Interviewer: The target is the SXP/RAL-2 family protein Ani s 5-like cation-binding domain-containing protein from Caenorhabditis: MFKQLVLLSFCAFLAHATMNLPTQEEYDAELKAAGMTQGGIDGLRALSQKFVSQYPIVQANKEASDKFLADYNVEVQNYVKSMSPEDQKVYADSLKKYGLA

The starting nanobody, numbered sequentially along its chain, is: QVQLVESGGGMVQPGGSLRLSCAASGVKLVLGFSSWVRRAPGKGPEWVSWIYESGGTTSYADSVKGRFTISRDNAKNTLYLQMNSLKPEDTALYYCATIIVTVLGFQRHWGQGTQVTVSS

This is the structural model for those sequences.
């Protein structure tokens, strides 16, 4: 139903009304404690850094921001699919923790 | 319904200070990223500053770094921009904006803006 895996490397920060959002360092530590490889963590962090640095540039342009968000979703989805099955499971469980799955 | 209402704009001399506020209703700012964006006369919009991670992480455009401070009071659901050492080039309409992620996708909201005029 919701193929929004892509929103959620940094989006663990965003969605659940009853959860305090972690910092990037706290989220990376949670993923590591849950067994994600450092490579998996580094890739998710890079995607979060991309969103943070690039979305502001397009935020006020509807067409550019719509395109950026659509492309970003695809990029994260493709990255998550490239992860090992174990890393994918850790990521999926983190989405459930934050109410995104 | 979601509303973002900016206030605190006005006229100030170069070197002065102003504090902008953005009061939010119908959405919790803590659930997302909050931004200040400005539009100077005759120019397109320019991102100014952005805050996320429960208010612990901030970012600024180079043109305002060191002079402007973004903050967010999550209990009051209000975003702030402290503007110091103001310059004539800071003259603009300042907008509050937010983006949150839900299971249904990204949700974006904008305020109507508050005018800041810096002139000698």
């Amino acid at each position: 139903m919701f193929k929004q895996l892509v929103l959620l490397s940094f989006c663990a920060f965003l969605a659940h009304a009853t959860m305090n959002l972690p910092t990037q360092e706290e989220y990376d530590a949670e993923l590591k404690a849950a067994g994600m490889t450092q490579g998996g963590i580094d890739g998710l962090r890079a995607l979060s850094q991309k969103f943070v640095s690039q979305y502001p540039i397009v935020q006020a342009n509807k067409e550019a921001s719509d395109k950026f968000l659509a492309d970003y979703n695809v990029e994260v989805q493709n990255y998550v699919k490239s992860m090992s099955p174990e890393d994918q499971k850790v990521y999926a469980d983190s989405l459930k923790k934050y109410g995104l799955a | 319904q979601v509303q973002l209402v900016e206030s605190g704009g006005g006229m100030v001399q170069p070197g002065g200070s102003l504090r902008l506020s953005c009061a939010a209703s119908g959405v919790k700012l803590v659930l997302g990223f909050s931004s200040w964006v400005r539009r100077a006369p005759g120019k397109g919009p320019e991102w100014v500053s952005w805050i996320y991670e429960s208010g612990g992480t901030t970012s600024y455009a180079d043109s305002v770094k060191g002079r402007f401070t973004i903050s967010r009071d999550n209990a009051k659901n209000t975003l702030y921009l402290q503007m110091n050492s103001l310059k004539p080039e800071d003259t603009a309409l300042y907008y509050c904006a937010t983006i949150i992620v839900t299971v249904l996708g990204f949700q974006r909201h904008w305020g109507q803006g508050t005018q800041v005029t810096v002139s000698s």

Designer: Every structure and binding outcome here is predicted rather than measured.

Interviewer: In the binder's CDR3, F106 rests against target F51 and L69. Could F106→M give a tighter hold?

Designer: No, the predicted hold is far looser. No reliable binding pose emerges, perhaps because flexible methionine cannot replace a flat ring against those hydrophobic residues.

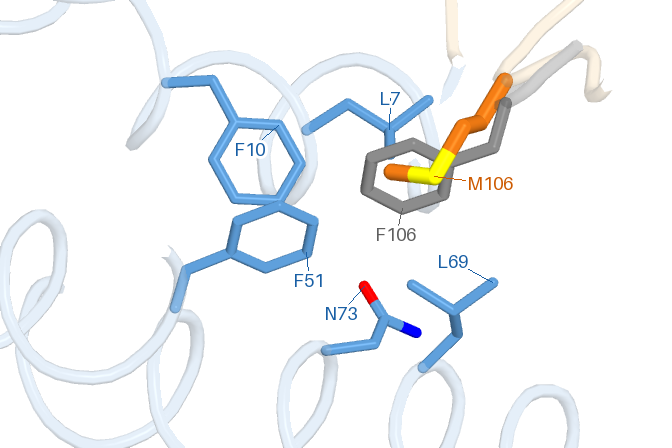
F106→M near target F51, L69 and N73, with the old side chain gray, the new one orange and target residues blue. These views use one predicted model apiece and draw its polar contacts as dashes; the text follows the consensus of the predictions, so the two can differ.

Interviewer: And F106→N, at that same contact with target F51 and L69: good idea or bad?

Designer: Bad idea; predicted binding drops sharply. The binder's placement becomes uncertain, and a small polar amide probably suits this greasy patch poorly.

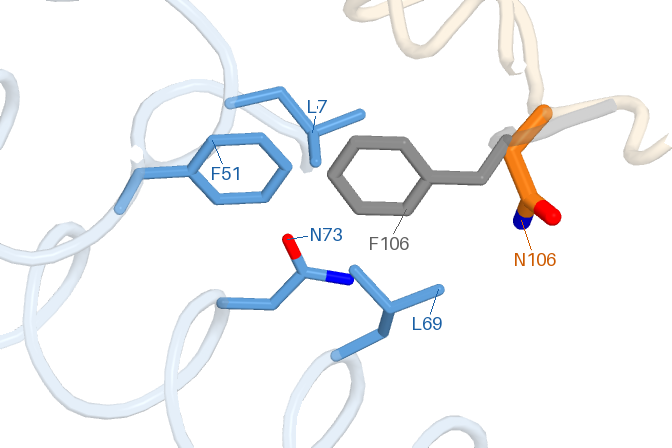
F106→N, overlaid on the reference pose, with target F51, L69 and N73.

Interviewer: CDR3's R108 hydrogen-bonds to target S65, forms a salt bridge with D66 and leans on L69. How should R108→F rank?

Designer: Far below the reference, our best design so far, with no convincing complex predicted. Phenylalanine can make neither polar interaction, which likely explains the loss.

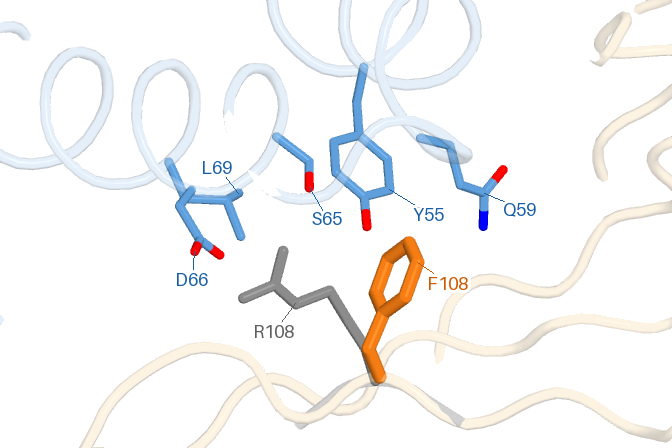
R108→F, overlaid on the reference pose, with target S65, D66 and L69.

Interviewer: I99 in CDR3 sits against target Y55 and L69. Is I99→H a stronger binder, a weaker one, or no change?

Designer: A much weaker binder, by prediction, with no dependable pose. Histidine's polar ring may fit badly where isoleucine offers only hydrocarbon.

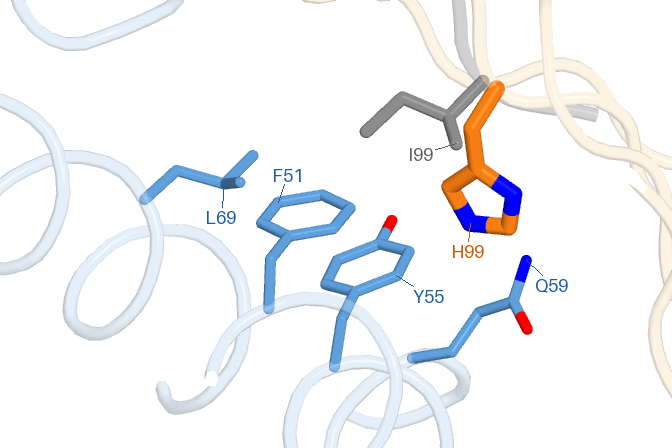
I99→H, overlaid on the reference pose, with target Y55 and L69.

Interviewer: CDR2's W50 covers target V52, Y55 and P56. Is W50→F tolerated without loss of affinity?

Designer: No, much of the predicted affinity is lost, and the binder cannot be placed with confidence. The ring is smaller, but that alone does not establish the cause.

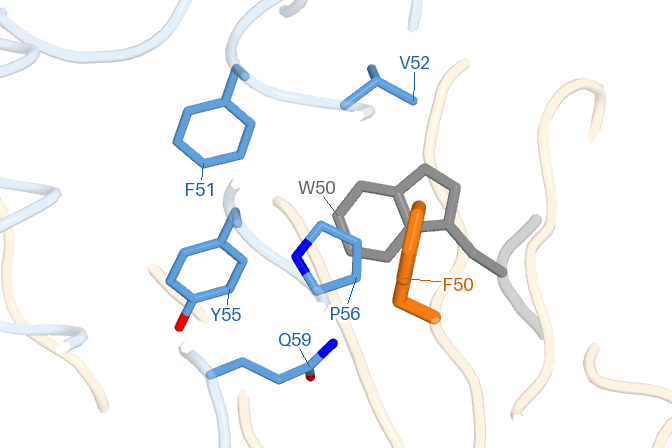
W50→F beside target V52, Y55 and P56.

Interviewer: L104 in CDR3 only grazes target F2. Could L104→E tighten the hold?

Designer: Yes, the modelled hold is tighter, and this mutant becomes the reference. E104 brushes target K3. Charge attraction or the removal of an exposed hydrophobic group might help, though no salt bridge appears.

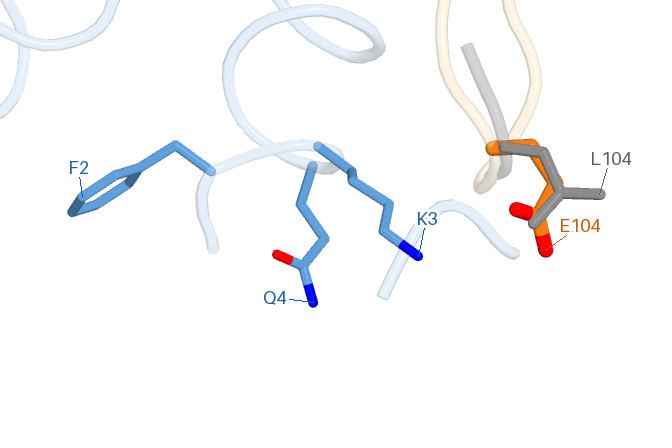
L104→E beside target F2, K3 and Q4.

Interviewer: CDR3's I100 has no consistent contact with the target. Is I100→Y a good or bad idea?

Designer: Good idea; predicted affinity rises, and Y100 joins E104 in the reference. The tyrosine just reaches target C11 and the binder repositions, so the benefit may be indirect, through loop shape.

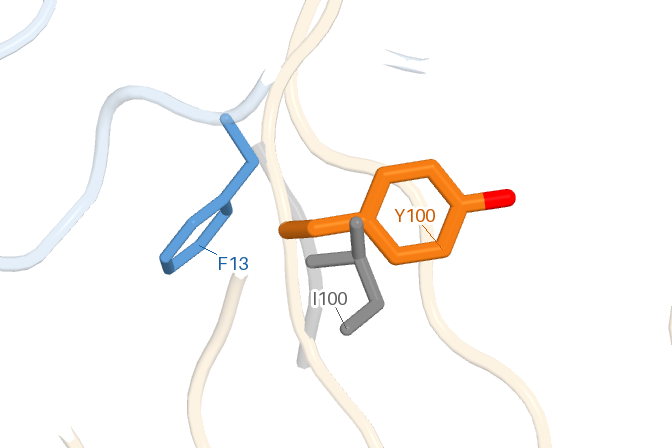
I100→Y with target F13.

Interviewer: Binder W50 now lies against target F51, V52, Y55 and P56. Where does W50→T rank?

Designer: About level with the reference in the predictions, so W50 stays. T50 only skims target P56 and Q59, while binder V37 gains a contact with Q59 that may compensate. Phenylalanine fares much worse, albeit in an earlier background, so no simple size rule fits.

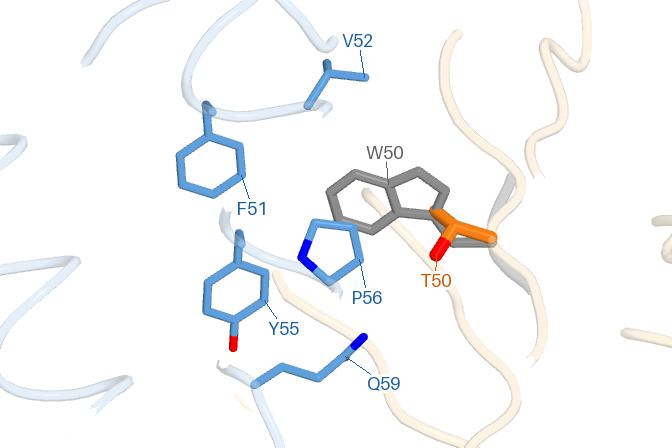
W50→T among target F51, V52, Y55, P56 and Q59.

Interviewer: S54 in CDR2 hydrogen-bonds to the backbone of target L21. Sort S54→T: stronger, weaker or no change?

Designer: No appreciable change is predicted, and serine stays. T54 makes no lasting target contact, suggesting that this hydrogen bond contributes little.

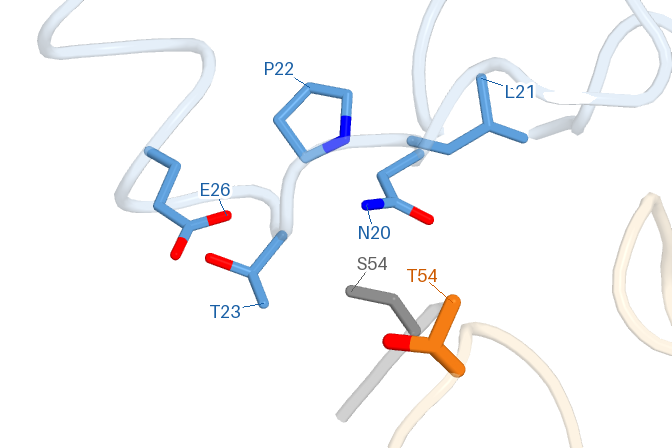
S54→T near target L21, P22 and T23.

Interviewer: CDR1's L31 lightly touches target A12, F13, L14, H16 and L21. Is L31→M tolerated?

Designer: Yes, and computed affinity even improves, so the substitution is carried forward. M31 grazes target A17 and L21. Its flexibility might ease the fit, but such faint contacts do not explain the gain.

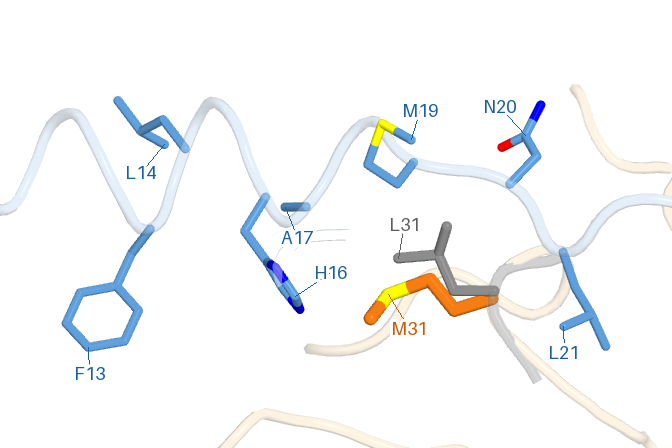
L31→M near target F13, L14, H16, A17 and L21.

Interviewer: Binder I99 still meets target Y55 and L69. Could I99→L give a firmer grip?

Designer: No, the expected grip is looser. L99 contacts target F51 and Y55 but leaves L69, and binder W50 loses its contact with F51. Shape seems to matter here as well as hydrophobicity.

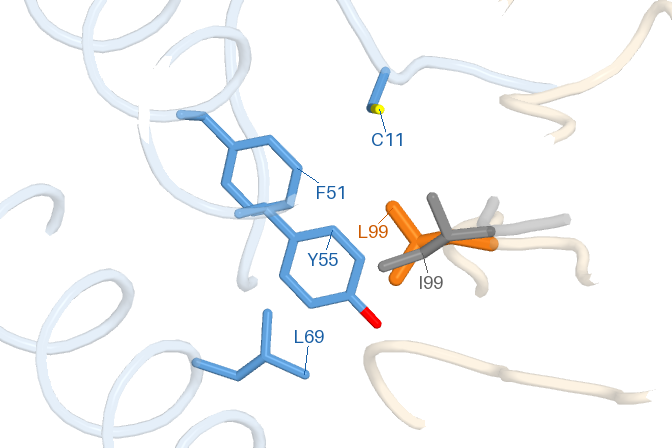
I99→L among target F51, Y55 and L69.

Interviewer: CDR2's E53 rests on target T23 and hydrogen-bonds to the Q24 backbone. E53→K: good idea or bad?

Designer: Bad idea; modelled binding drops. K53 merely brushes target F13 and Q24, and the pose moves: binder F106 gains target S9, while binder W50 loses target F51. Lysine cannot accept a hydrogen bond as glutamate does, which plausibly removes an anchor.

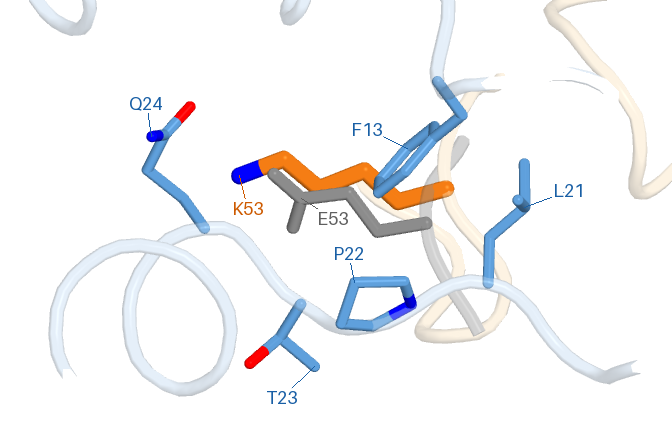
E53→K near target F13, T23 and Q24.

Interviewer: S35 in CDR1 hydrogen-bonds to target Q59. How does S35→R rank?

Designer: Far below the reference, with no trustworthy pose predicted. Arginine is probably too long for the space where serine makes its bond.

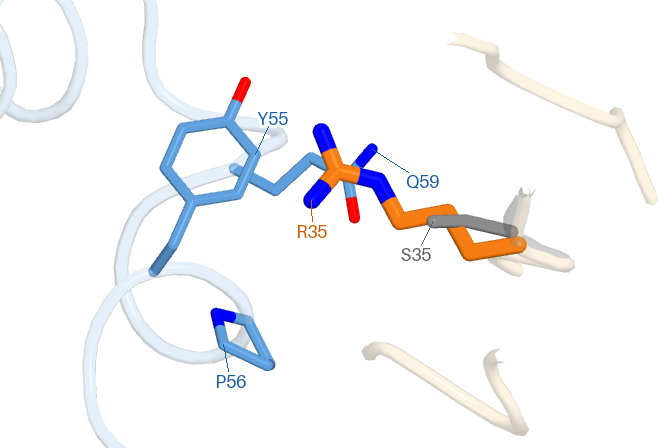
S35→R, overlaid on the reference pose, with target Y55, P56 and Q59.

Interviewer: Binder S54 now only skims target L21 and T23. Is S54→V stronger, weaker or unchanged?

Designer: Essentially unchanged in predicted binding, so it is not kept. V54 settles against target L21, but the pose shifts and binder E53 loses its packing with target T23. The gain and loss may cancel.

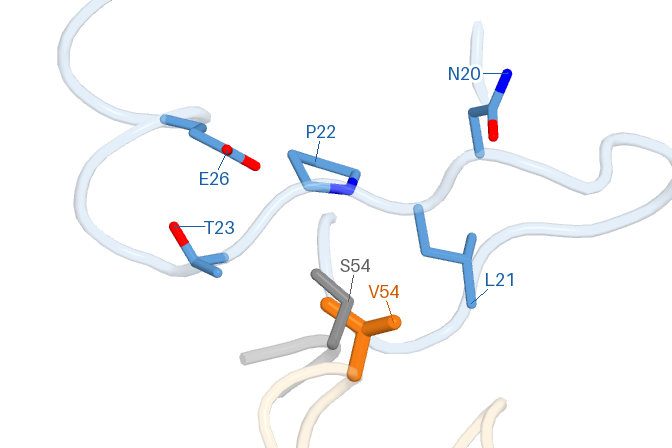
S54→V near target L21, P22 and T23.

Interviewer: Binder R108 retains its contacts with target S65, D66 and L69. Is R108→N tolerated?

Designer: No, predicted affinity falls steeply, and no clear pose remains. Asparagine is polar, but likely lacks both the reach and the charge to pair with target D66.

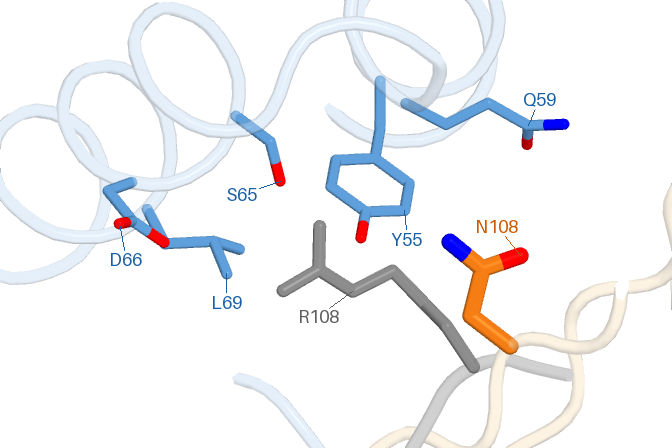
R108→N beside target S65, D66 and L69.

Interviewer: CDR1's K28 just reaches target A17. Could K28→R give a tighter hold?

Designer: No, the computed hold stays similar, and lysine remains. R28 lies against target A17 and hydrogen-bonds to its backbone and to N20, while binder F106 picks up target F10. The new bonds may simply replace bonds to water.

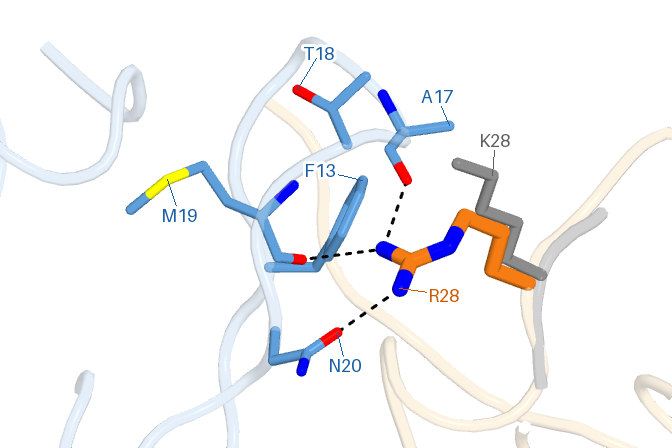
K28→R near target A17 and N20.

Interviewer: Binder F106 now contacts target F51, L69 and N73. Is F106→M a good or bad idea in this background?

Designer: Bad idea; predicted binding again drops sharply, with no reliable pose. The substitutions carried forward apparently cannot make up for losing this ring.

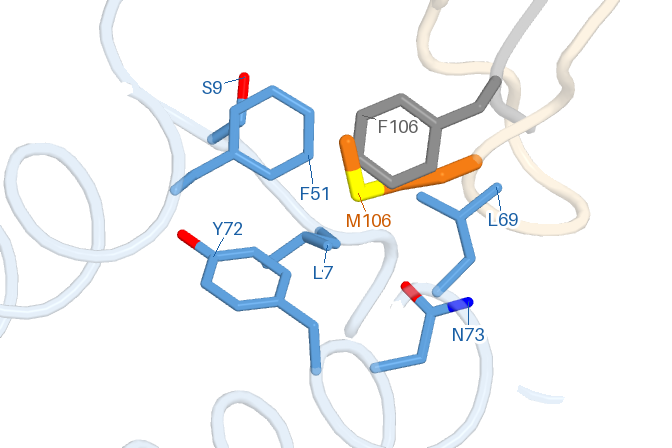
F106→M among target F51, L69, Y72 and N73.

Interviewer: How does F106→H rank, at the same site against target F51, L69 and N73?

Designer: Far below the reference, as modelled. Of those partners, H106 keeps only L69. The binder shifts, its W50 losing target F51 and Y55, while its M31 gains target L14 and its F33 gains target Y55 and P56. A smaller, more polar ring seems a poor stand-in for phenylalanine.

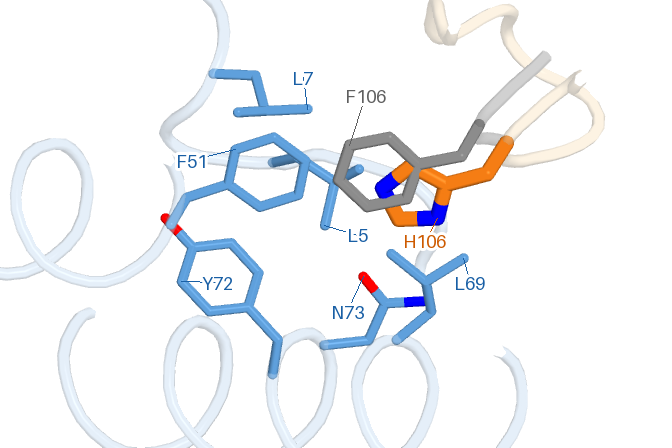
F106→H among target F51, L69, Y72 and N73.

Interviewer: At binder R108, which engages target S65, D66 and L69, is R108→Q tolerated?

Designer: No, the predicted loss of affinity is large, and the pose is unresolved. Glutamine is longer than asparagine but still neutral, pointing to a need for arginine's charge, its full reach, or both.

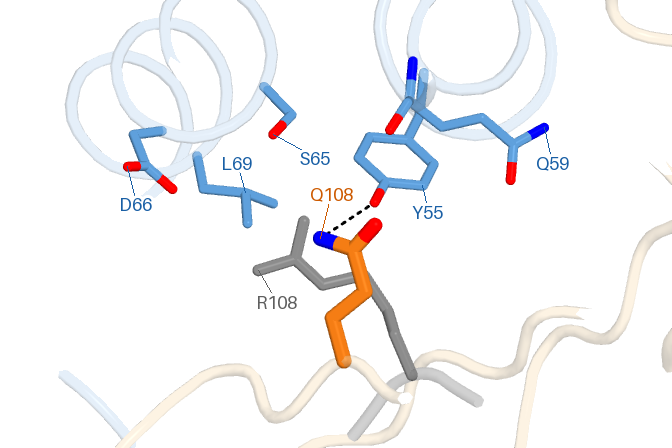
R108→Q beside target S65, D66 and L69.

Interviewer: Which design ranks highest overall?

Designer: The one carrying L31→M, I100→Y and L104→E. It is predicted to bind far better than the start, with moderate confidence in its interface: QVQLVESGGGMVQPGGSLRLSCAASGVKLVMGFSSWVRRAPGKGPEWVSWIYESGGTTSYADSVKGRFTISRDNAKNTLYLQMNSLKPEDTALYYCATIYVTVEGFQRHWGQGTQVTVSS

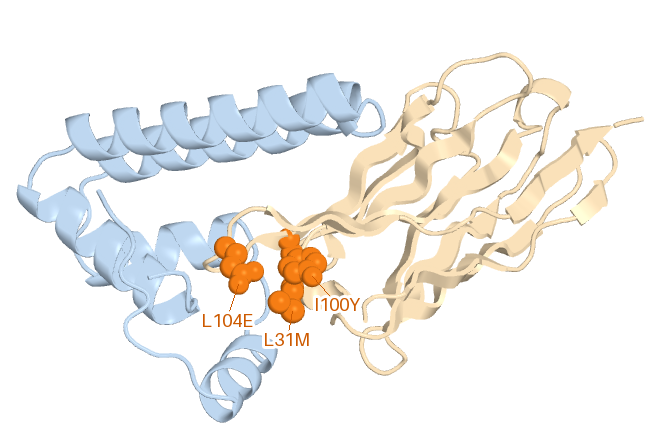
The whole final complex, with the target pale blue, the binder pale orange and the side chains of binder M31, Y100 and E104 as orange spheres.

Interviewer: So what does this target want from a binder?

Designer: The predictions favor closely fitted hydrophobic side chains against the target's helices: binder F106 on target F51, L69 and N73, and the branched binder I99 on target Y55 and L69. The binder's aromatic F33, W47, W50 and Y52 together cover target F51, V52, Y55 and P56, although threonine can replace W50 in one background. Framework P45 and W110 extend the contact to target A60.

They also favor specific polar anchors: the long, positive binder R108 for target S65 and D66, the small binder S35 for target Q59, and the acidic binder E53 for the backbone of target Q24. At the margins, binder M31, Y100 and E104 are preferred despite only light contacts, while binder positions 28 and 54 accept the substitutions tried.

What they disfavor in the binder is neutralizing R108, replacing F106 with something flexible or polar, reshaping I99, putting bulky arginine at position 35, reversing the charge of E53 and, at least in the starting background, placing phenylalanine at position 50.